The binder covers a patch of β-strands and adjoining loops on a copper-binding protein from Ideonella, a surface that includes a tryptophan, histidines and several arginines. It is a 68-residue minibinder that meets this patch with two helices.

Target sequence: MHVLPRRHLIQATGGSLALLACGLSLAHGSQLGDLTLDHPYAIPSAPGTTEGFAYLRLLRNSGRQTDRLLGGHTPVASAVLIQQREAQTWRSVDGLPIAAQSELPLRHDGAWRLSLQGLKAPLQAGDRFPLTLRFERSGSIELRVWVQQPRHTAA

Starting binder: SPSPFTEEELELMIDILKDRINHVNHASYQAEQAGDTAEAQRLEAEFQALQRILKKVEAALAEVRRQQ

Predicted starting complex, target first:
């Protein structure tokens, strides 16, 4: 176990060629069919609010067909909304398409977020919570989201 | 307590730590789902240790910024 030598490579031998196709994806996150969901995280919730936000560093679709994030659920909130940035506001949308052979970031400084409505308790740095995401083609996956302090944003 | 690292080095260390913490968090959860309790426990211990290290590095960064 101290070394990742031939034995671990051998145990994946039937998948040696598959490792060339899939292995890079597995190194970076959770896998659901052709989707890679890399580094789910959340930011501490603002004082006095019951709204929180969850993110992904990257959502990749290595498949041949468009997929669509339809929504999700979590025991820490009453609802999960997909929101798109519109200038100074955010708009809830029914789905987020992920084109075939593409990837998109869903980071806290980007154009997309998952709004956690009706939080049961404040999100605090270091917390972890389950979040289930549902996709039109690939099905559902339960992630463990890590609440972290956001990185200092460039001016 | 002066840091042997610059502000930029500490910022990079934080990024590296967060990347590893996220990986370990995912891996520990996947091990739990697969029923590999020993691996899940090992990864959980690593997650907790990395969290402690991250807090120390964040404190060092805050101190460096205060001294500027």
């Amino acid at each position: 176990m101290h070394v990742l030598p031939r034995r671990h490579l051998i145990q994946a031998t039937g998948g040696s060629l598959a490792l060339l196709a899939c292995g890079l994806s597995l190194a970076h996150g959770s896998q659901l069919g052709d989707l890679t969901l890399d580094h789910p995280y959340a930011i501490p919730s603002a004082p006095g609010t019951t709204e929180g936000f969850a993110y992904l560093r990257l959502l990749r679709n290595s498949g041949r067909q468009t997929d669509r994030l339809l929504g999700g659920h979590t025991p820490v909130a009453s609802a999960v909304l997909i929101q798109q940035r519109e200038a100074q506001t955010w708009r809830s949308v029914d789905g987020l398409p992920i084109a075939a052979q593409s990837e998109l970031p869903l980071r806290h400084d980007g154009a997309w977020r998952l709004s956690l409505q009706g939080l049961k308790a404040p999100l605090q740095a270091g917390d972890r919570f389950p979040l289930t995401l549902r996709f039109e083609r690939s099905g559902s996956i339960e992630l463990r989201v890590w609440v972290q302090q956001p990185r200092h944003t460039a001016a | 307590s002066p840091s042997p690292f610059t502000e930029e080095e500490l910022e990079l260390m934080i990024d590296i730590l967060k990347d590893r913490i996220n990986h370990v968090n995912h891996a520990s959860y996947q091990a739990e789902q697969a029923g590999d309790t020993a691996e899940a426990q090992r990864l959980e211990a690593e997650f907790q240790a990395l969290q402690r290290i991250l807090k120390k590095v964040e404190a060092a960064l805050a101190e460096v910024r205060r001294q500027q």

All structures here are predicted, and every verdict on binding is computed from them rather than measured. Each mutant is made from the working design, initially the starting binder, and compared with it.

What happens to affinity with H26F, S28Q and F47M? On binder helix 1, H26 rests against target P40 and S28 grazes target R128 and R144; on helix 2, F47 lies against target R128 and W146.

Predicted affinity falls sharply, and the mutant is dropped. No reliable bound arrangement emerges, so contacts cannot show which mutation is responsible.

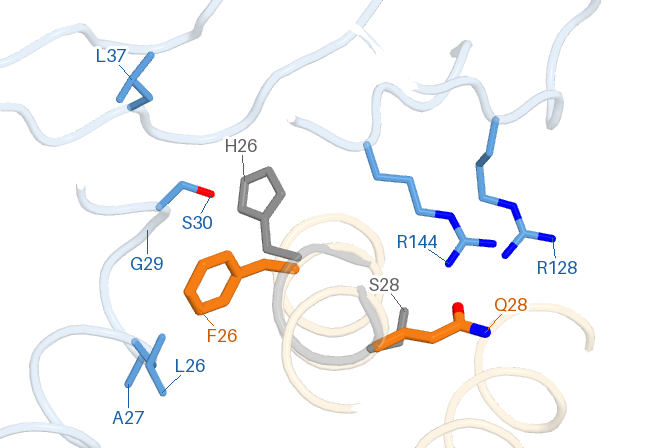
H26F and S28Q near target G29, S30, R128 and R144, with old side chains gray, new ones orange and target residues blue. Each close-up shows one of several predicted models, with close polar atoms joined by dashes; the description keeps to bonds found in a majority of the models.

How is the favourability of binding affected by E32F, which replaces a helix 1 glutamate that forms a salt bridge with target R144?

It drops steeply in the prediction, and the binder finds no convincing position. Phenylalanine cannot balance the arginine's charge, so the lost salt bridge is the likely cause. E32 stays.

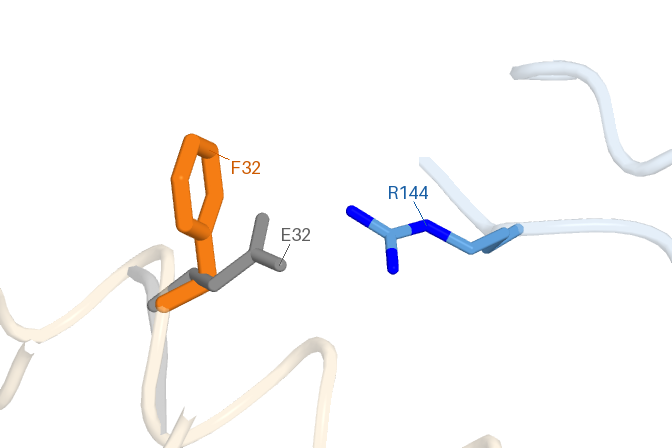
E32F beside target R144, overlaid on the working design's pose.

Is D19K favourable or unfavourable for binding? D19, on binder helix 1, forms a salt bridge with target R57.

Strongly unfavourable, as modelled, with no dependable complex to inspect. Reversing the charge probably turns attraction to the arginine into repulsion. D19 is retained.

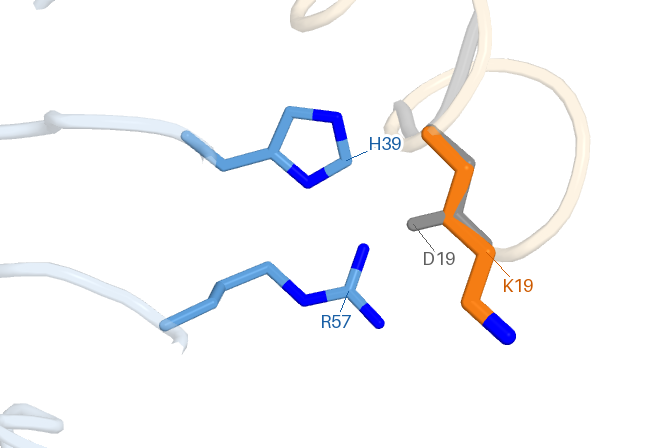
D19K near target H39 and R57, overlaid on the working design's pose.

What do H26G, Y29L and F47I do to affinity? Binder H26 touches target P40, and F47 touches target R128 and W146. Y29, on helix 1, hydrogen-bonds to target E142 and lies against both it and R144.

Computed affinity falls a long way, leaving the working design unchanged. The binder's placement is uncertain. Shrinking three ring-bearing side chains may remove too much contact surface, but their effects cannot be separated.

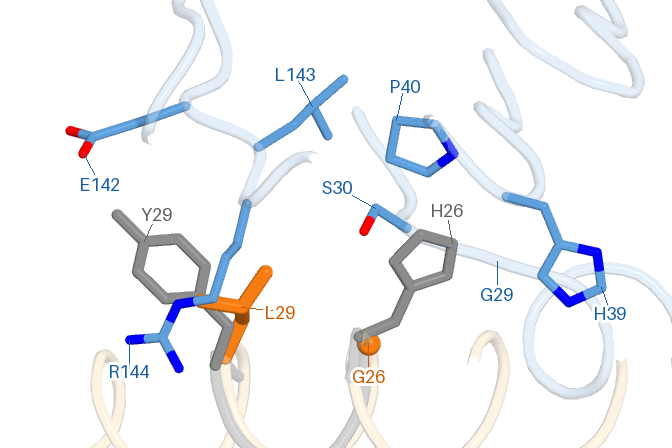
Y29L and H26G near target P40, E142 and R144, overlaid on the working design's pose.

How does the favourability of binding respond to H23D? This helix 1 histidine only brushes target A27 and H39.

It goes up in the prediction, and H23D joins the working design. The aspartate hydrogen-bonds to target H28 and H39 and nestles against target L26 and H28. Binder A27 also reaches target L26, and binder Q51 gains a hydrogen bond to target W146. A short carboxylate seems well suited to accepting hydrogen bonds from these loop histidines.

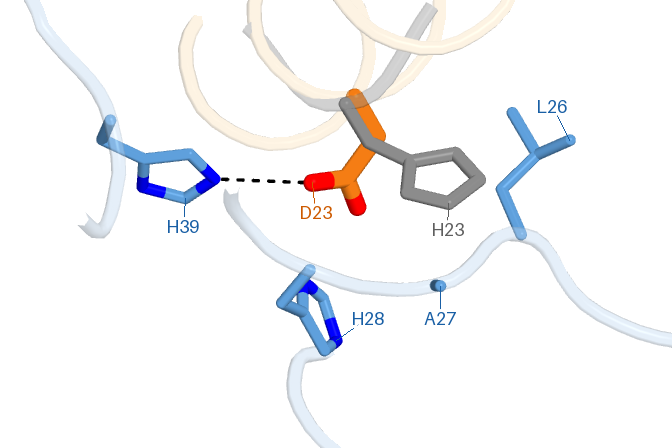
H23D among target L26, A27, H28 and H39.

Do N22H, H26G and Q51F together favour binding? On helix 1, N22 touches target H39 and W146, while H26 now hydrogen-bonds to target S30 and the G29 backbone. On helix 2, Q51 hydrogen-bonds to target W146.

They are predicted to, and all three are carried forward. Binder H22 keeps the asparagine's contacts, adds target Y41 and hydrogen-bonds to target Q148. Binder F51 settles against target G126 and W146. The glycine makes no lasting contact, and binder A27 leaves target L26. Added ring packing around the tryptophan plausibly outweighs the lost hydrogen bonds, though no single mutation can take the credit.

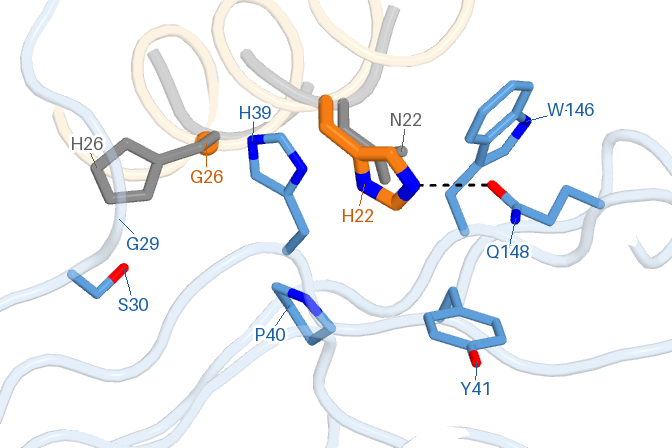
N22H and H26G with target G29, S30, H39, Y41, W146 and Q148.

What happens to affinity with H22I? The binder's histidine sits against target H39, Y41 and W146 and hydrogen-bonds to Q148.

Modelled affinity falls sharply, so H22 stays. Isoleucine still touches target H39 and W146 but loses Y41 and Q148, and binder K18 also slips off target Q148. The site appears to reward a flat, polar side chain over plain hydrophobic bulk.

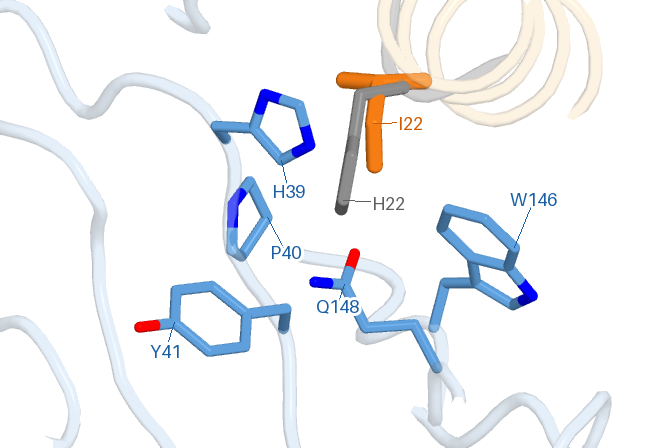
H22I with target H39, P40, Y41, W146 and Q148.

How is the favourability of binding affected by K18E and Q30R, both on helix 1? K18 lies along target W146 and Q148 and hydrogen-bonds to the Q149 backbone; Q30 scarcely reaches target G29 and S30.

It is computed to rise, and both enter the working design. Binder E18 stays against target W146 and hydrogen-bonds to Q148. Binder R30 hydrogen-bonds to target S30 and the backbone of target A27 and G29, while binder Q33 gains a bond to the target's E142 backbone. Glutamate may suit the arginine-rich surface, and the long arginine may secure the loop; either or both could explain the gain.

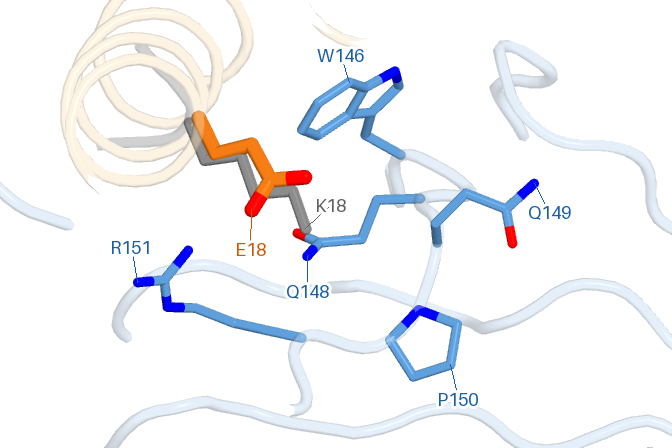
K18E with target W146, Q148, Q149 and R151.

Is the combination of Y29L, R30Q and F47I favourable or unfavourable? Binder Y29 covers target E142, L143 and R144, hydrogen-bonding to E142. Binder R30 holds target A27, G29 and S30, and F47 spans target R128 and W146.

Unfavourable in the prediction, and none is kept. Leucine loses target E142, glutamine makes no stable contact, and isoleucine loses target W146. Binder N25 gains packing, but D15, H22 and D23 each lose some. The shorter side chains probably cannot reach all the former partners.

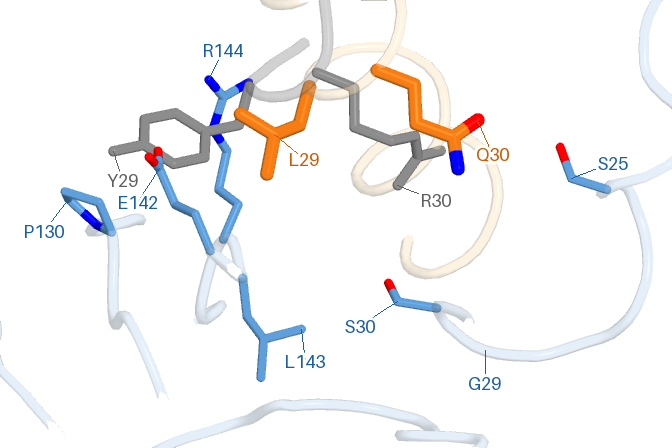
Y29L and R30Q with target G29, S30, E142, L143 and R144.

What happens to affinity when F47E puts a charge in place of the helix 2 ring lying against target R128 and W146?

Predicted affinity falls steeply, and F47 remains. The glutamate forms salt bridges with target R128 and R144 but gives up W146. Binder N25 also loses its hydrogen bond to target R128, and binder D15 its contact with target R151. New salt bridges apparently cannot replace aromatic packing here, perhaps because binder E44 already pairs with both arginines.

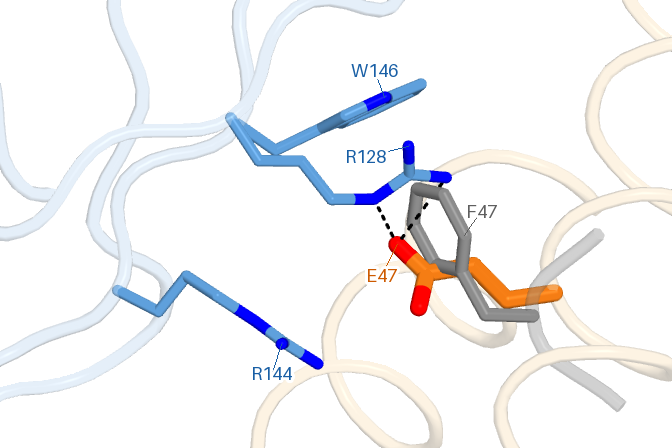
F47E with target R128, R144 and W146.

How do H22F, Y29M and E32D affect the favourability of binding? Along helix 1, H22 hydrogen-bonds to target Q148, Y29 does so to target E142, and E32 pairs with target R144.

It goes down in the model, and the mutant is set aside. Phenylalanine fits against target H39, P40, Y41, W146 and Q148, methionine touches target E142 and R144, and aspartate preserves the salt bridge. Both hydrogen bonds disappear, however, which may explain the decline despite the broad packing.

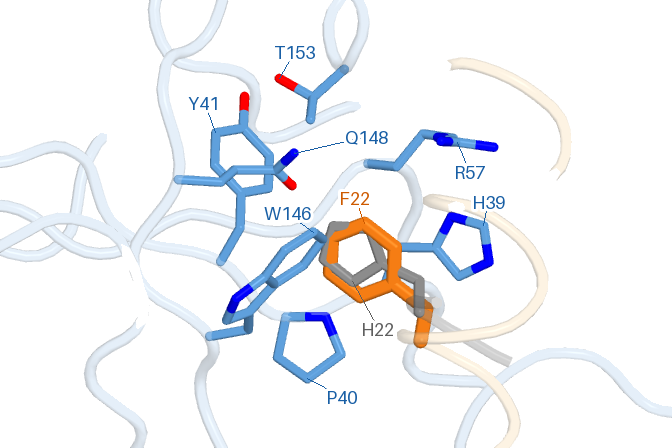
H22F with target H39, P40, Y41, W146 and Q148.

Do E18F, I21Q and R30S help or hinder binding? On helix 1, E18 and I21 touch target W146, E18 hydrogen-bonds to target Q148, and R30 bonds to target A27, G29 and S30.

They are predicted to hinder it greatly and are discarded. Phenylalanine meets target W146, Q148 and R151 without the hydrogen bond, glutamine still touches W146, and serine finds no steady partner. Binder F51 loses target G126, and binder L54 loses target W146. A released loop and poorer hydrophobic cover for the tryptophan could both contribute.

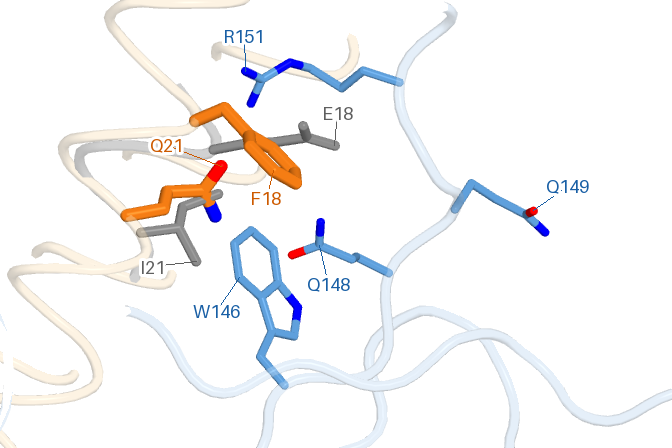
E18F and I21Q with target W146, Q148, Q149 and R151.

What becomes of affinity with D19E, E46R and F47I? Binder D19 pairs with target R57; on helix 2, E46 has no regular target partner and F47 contacts target R128 and W146.

Computed affinity falls, so the working design stands. Binder E19 keeps the salt bridge and adds target H39, R46 stays unengaged, and I47 only skims target R128 and R144. Binder E58 gains a salt bridge with target R151, but the loss of the phenylalanine's packing plausibly counts for more.

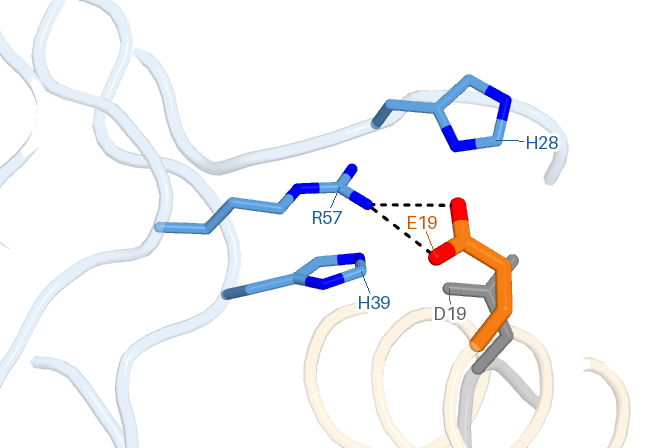
D19E with target H28, H39 and R57.

How is the favourability of binding changed by D19S, N25W and E32D? Binder D19 and E32 pair with target R57 and R144 respectively. Between them on helix 1, N25 hydrogen-bonds to target R128 and to both the side chain and backbone of R144.

It drops heavily in the prediction, with no credible docked position, and nothing is kept. Serine removes a charge, and tryptophan may be too bulky for the asparagine's polar niche, but neither is tested alone.

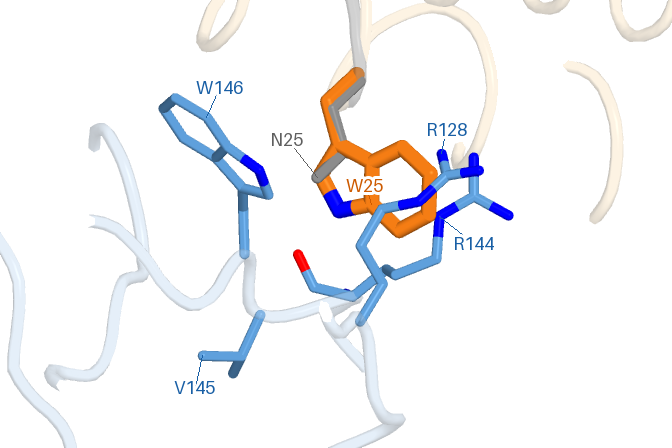
N25W near target R128, R144 and W146, overlaid on the working design's pose.

Are Q33H and E44T favourable or unfavourable? Q33, on helix 1, hydrogen-bonds to the target's E142 backbone, and E44, on helix 2, forms salt bridges with target R128 and R144.

Very unfavourable, as computed, and both are rejected. Histidine hardly reaches target E142, and threonine only grazes target R128. Binder S28 picks up a hydrogen bond to that arginine, apparently too little to replace the lost polar links.

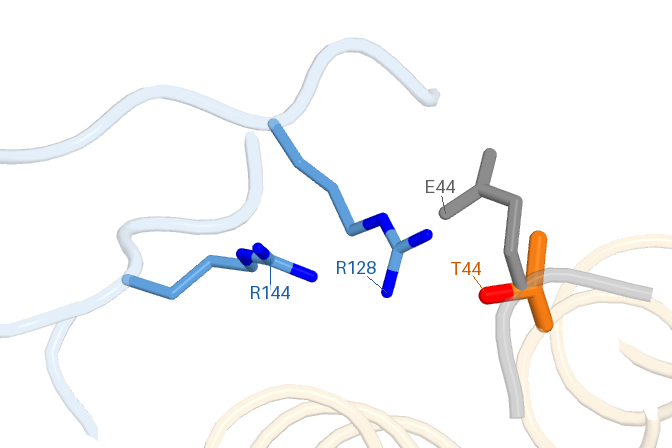
E44T with target R128 and R144.

What happens to affinity with F47V and F51Y? Both helix 2 rings lean on target W146, with F47 also touching target R128 and F51 target G126.

Predicted affinity falls sharply, and both phenylalanines stay. No trustworthy complex is available to explain it. Valine may leave a gap, or the tyrosine hydroxyl may fit poorly near target G126.

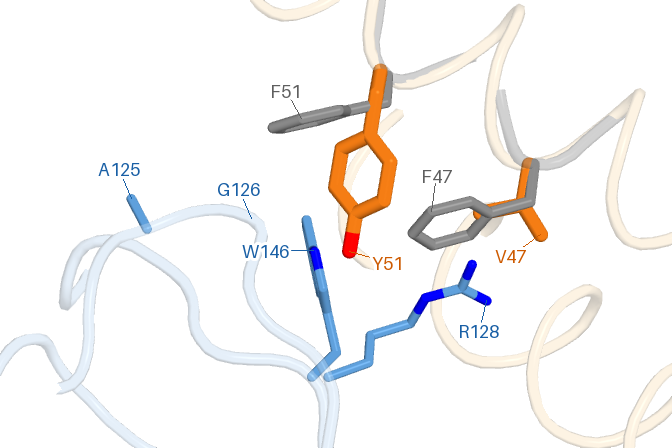
F51Y and F47V near target A125, G126, R128 and W146, overlaid on the working design's pose.

The best design overall carries K18E, N22H, H23D, H26G, Q30R and Q51F. It is predicted to bind far better than the starting binder, through a confidently modelled interface.

Its sequence: SPSPFTEEELELMIDILEDRIHDVNGASYRAEQAGDTAEAQRLEAEFQALFRILKKVEAALAEVRRQQ

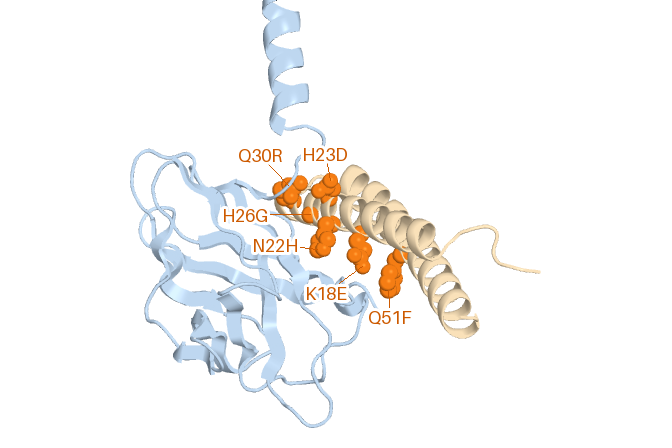
The final complex, with the target pale blue, the binder pale orange and side chains that differ from the start as orange spheres.

What does this target want from a binder? The predictions favour hydrophobic cover for target W146, supplied by binder I21, F47, F51 and L54. Every mutant that replaces F47 fares worse, although only F47E isolates that position. At binder position 22, they favour histidine, which combines ring packing with a hydrogen bond to target Q148.

Around this core, they favour acids at binder positions 19, 32 and 44 facing the target's arginines, and aspartate at 23 facing its histidines. Binder E18, N25, Y29, R30 and Q33 supply further hydrogen bonds, though their support, like that for E44, comes from combined mutations. Position 26 can do without a side chain in this setting. The changes to avoid are removing or reversing the charge on those acids, shrinking or charging F47, and trading hydrogen bonds for hydrophobic bulk alone.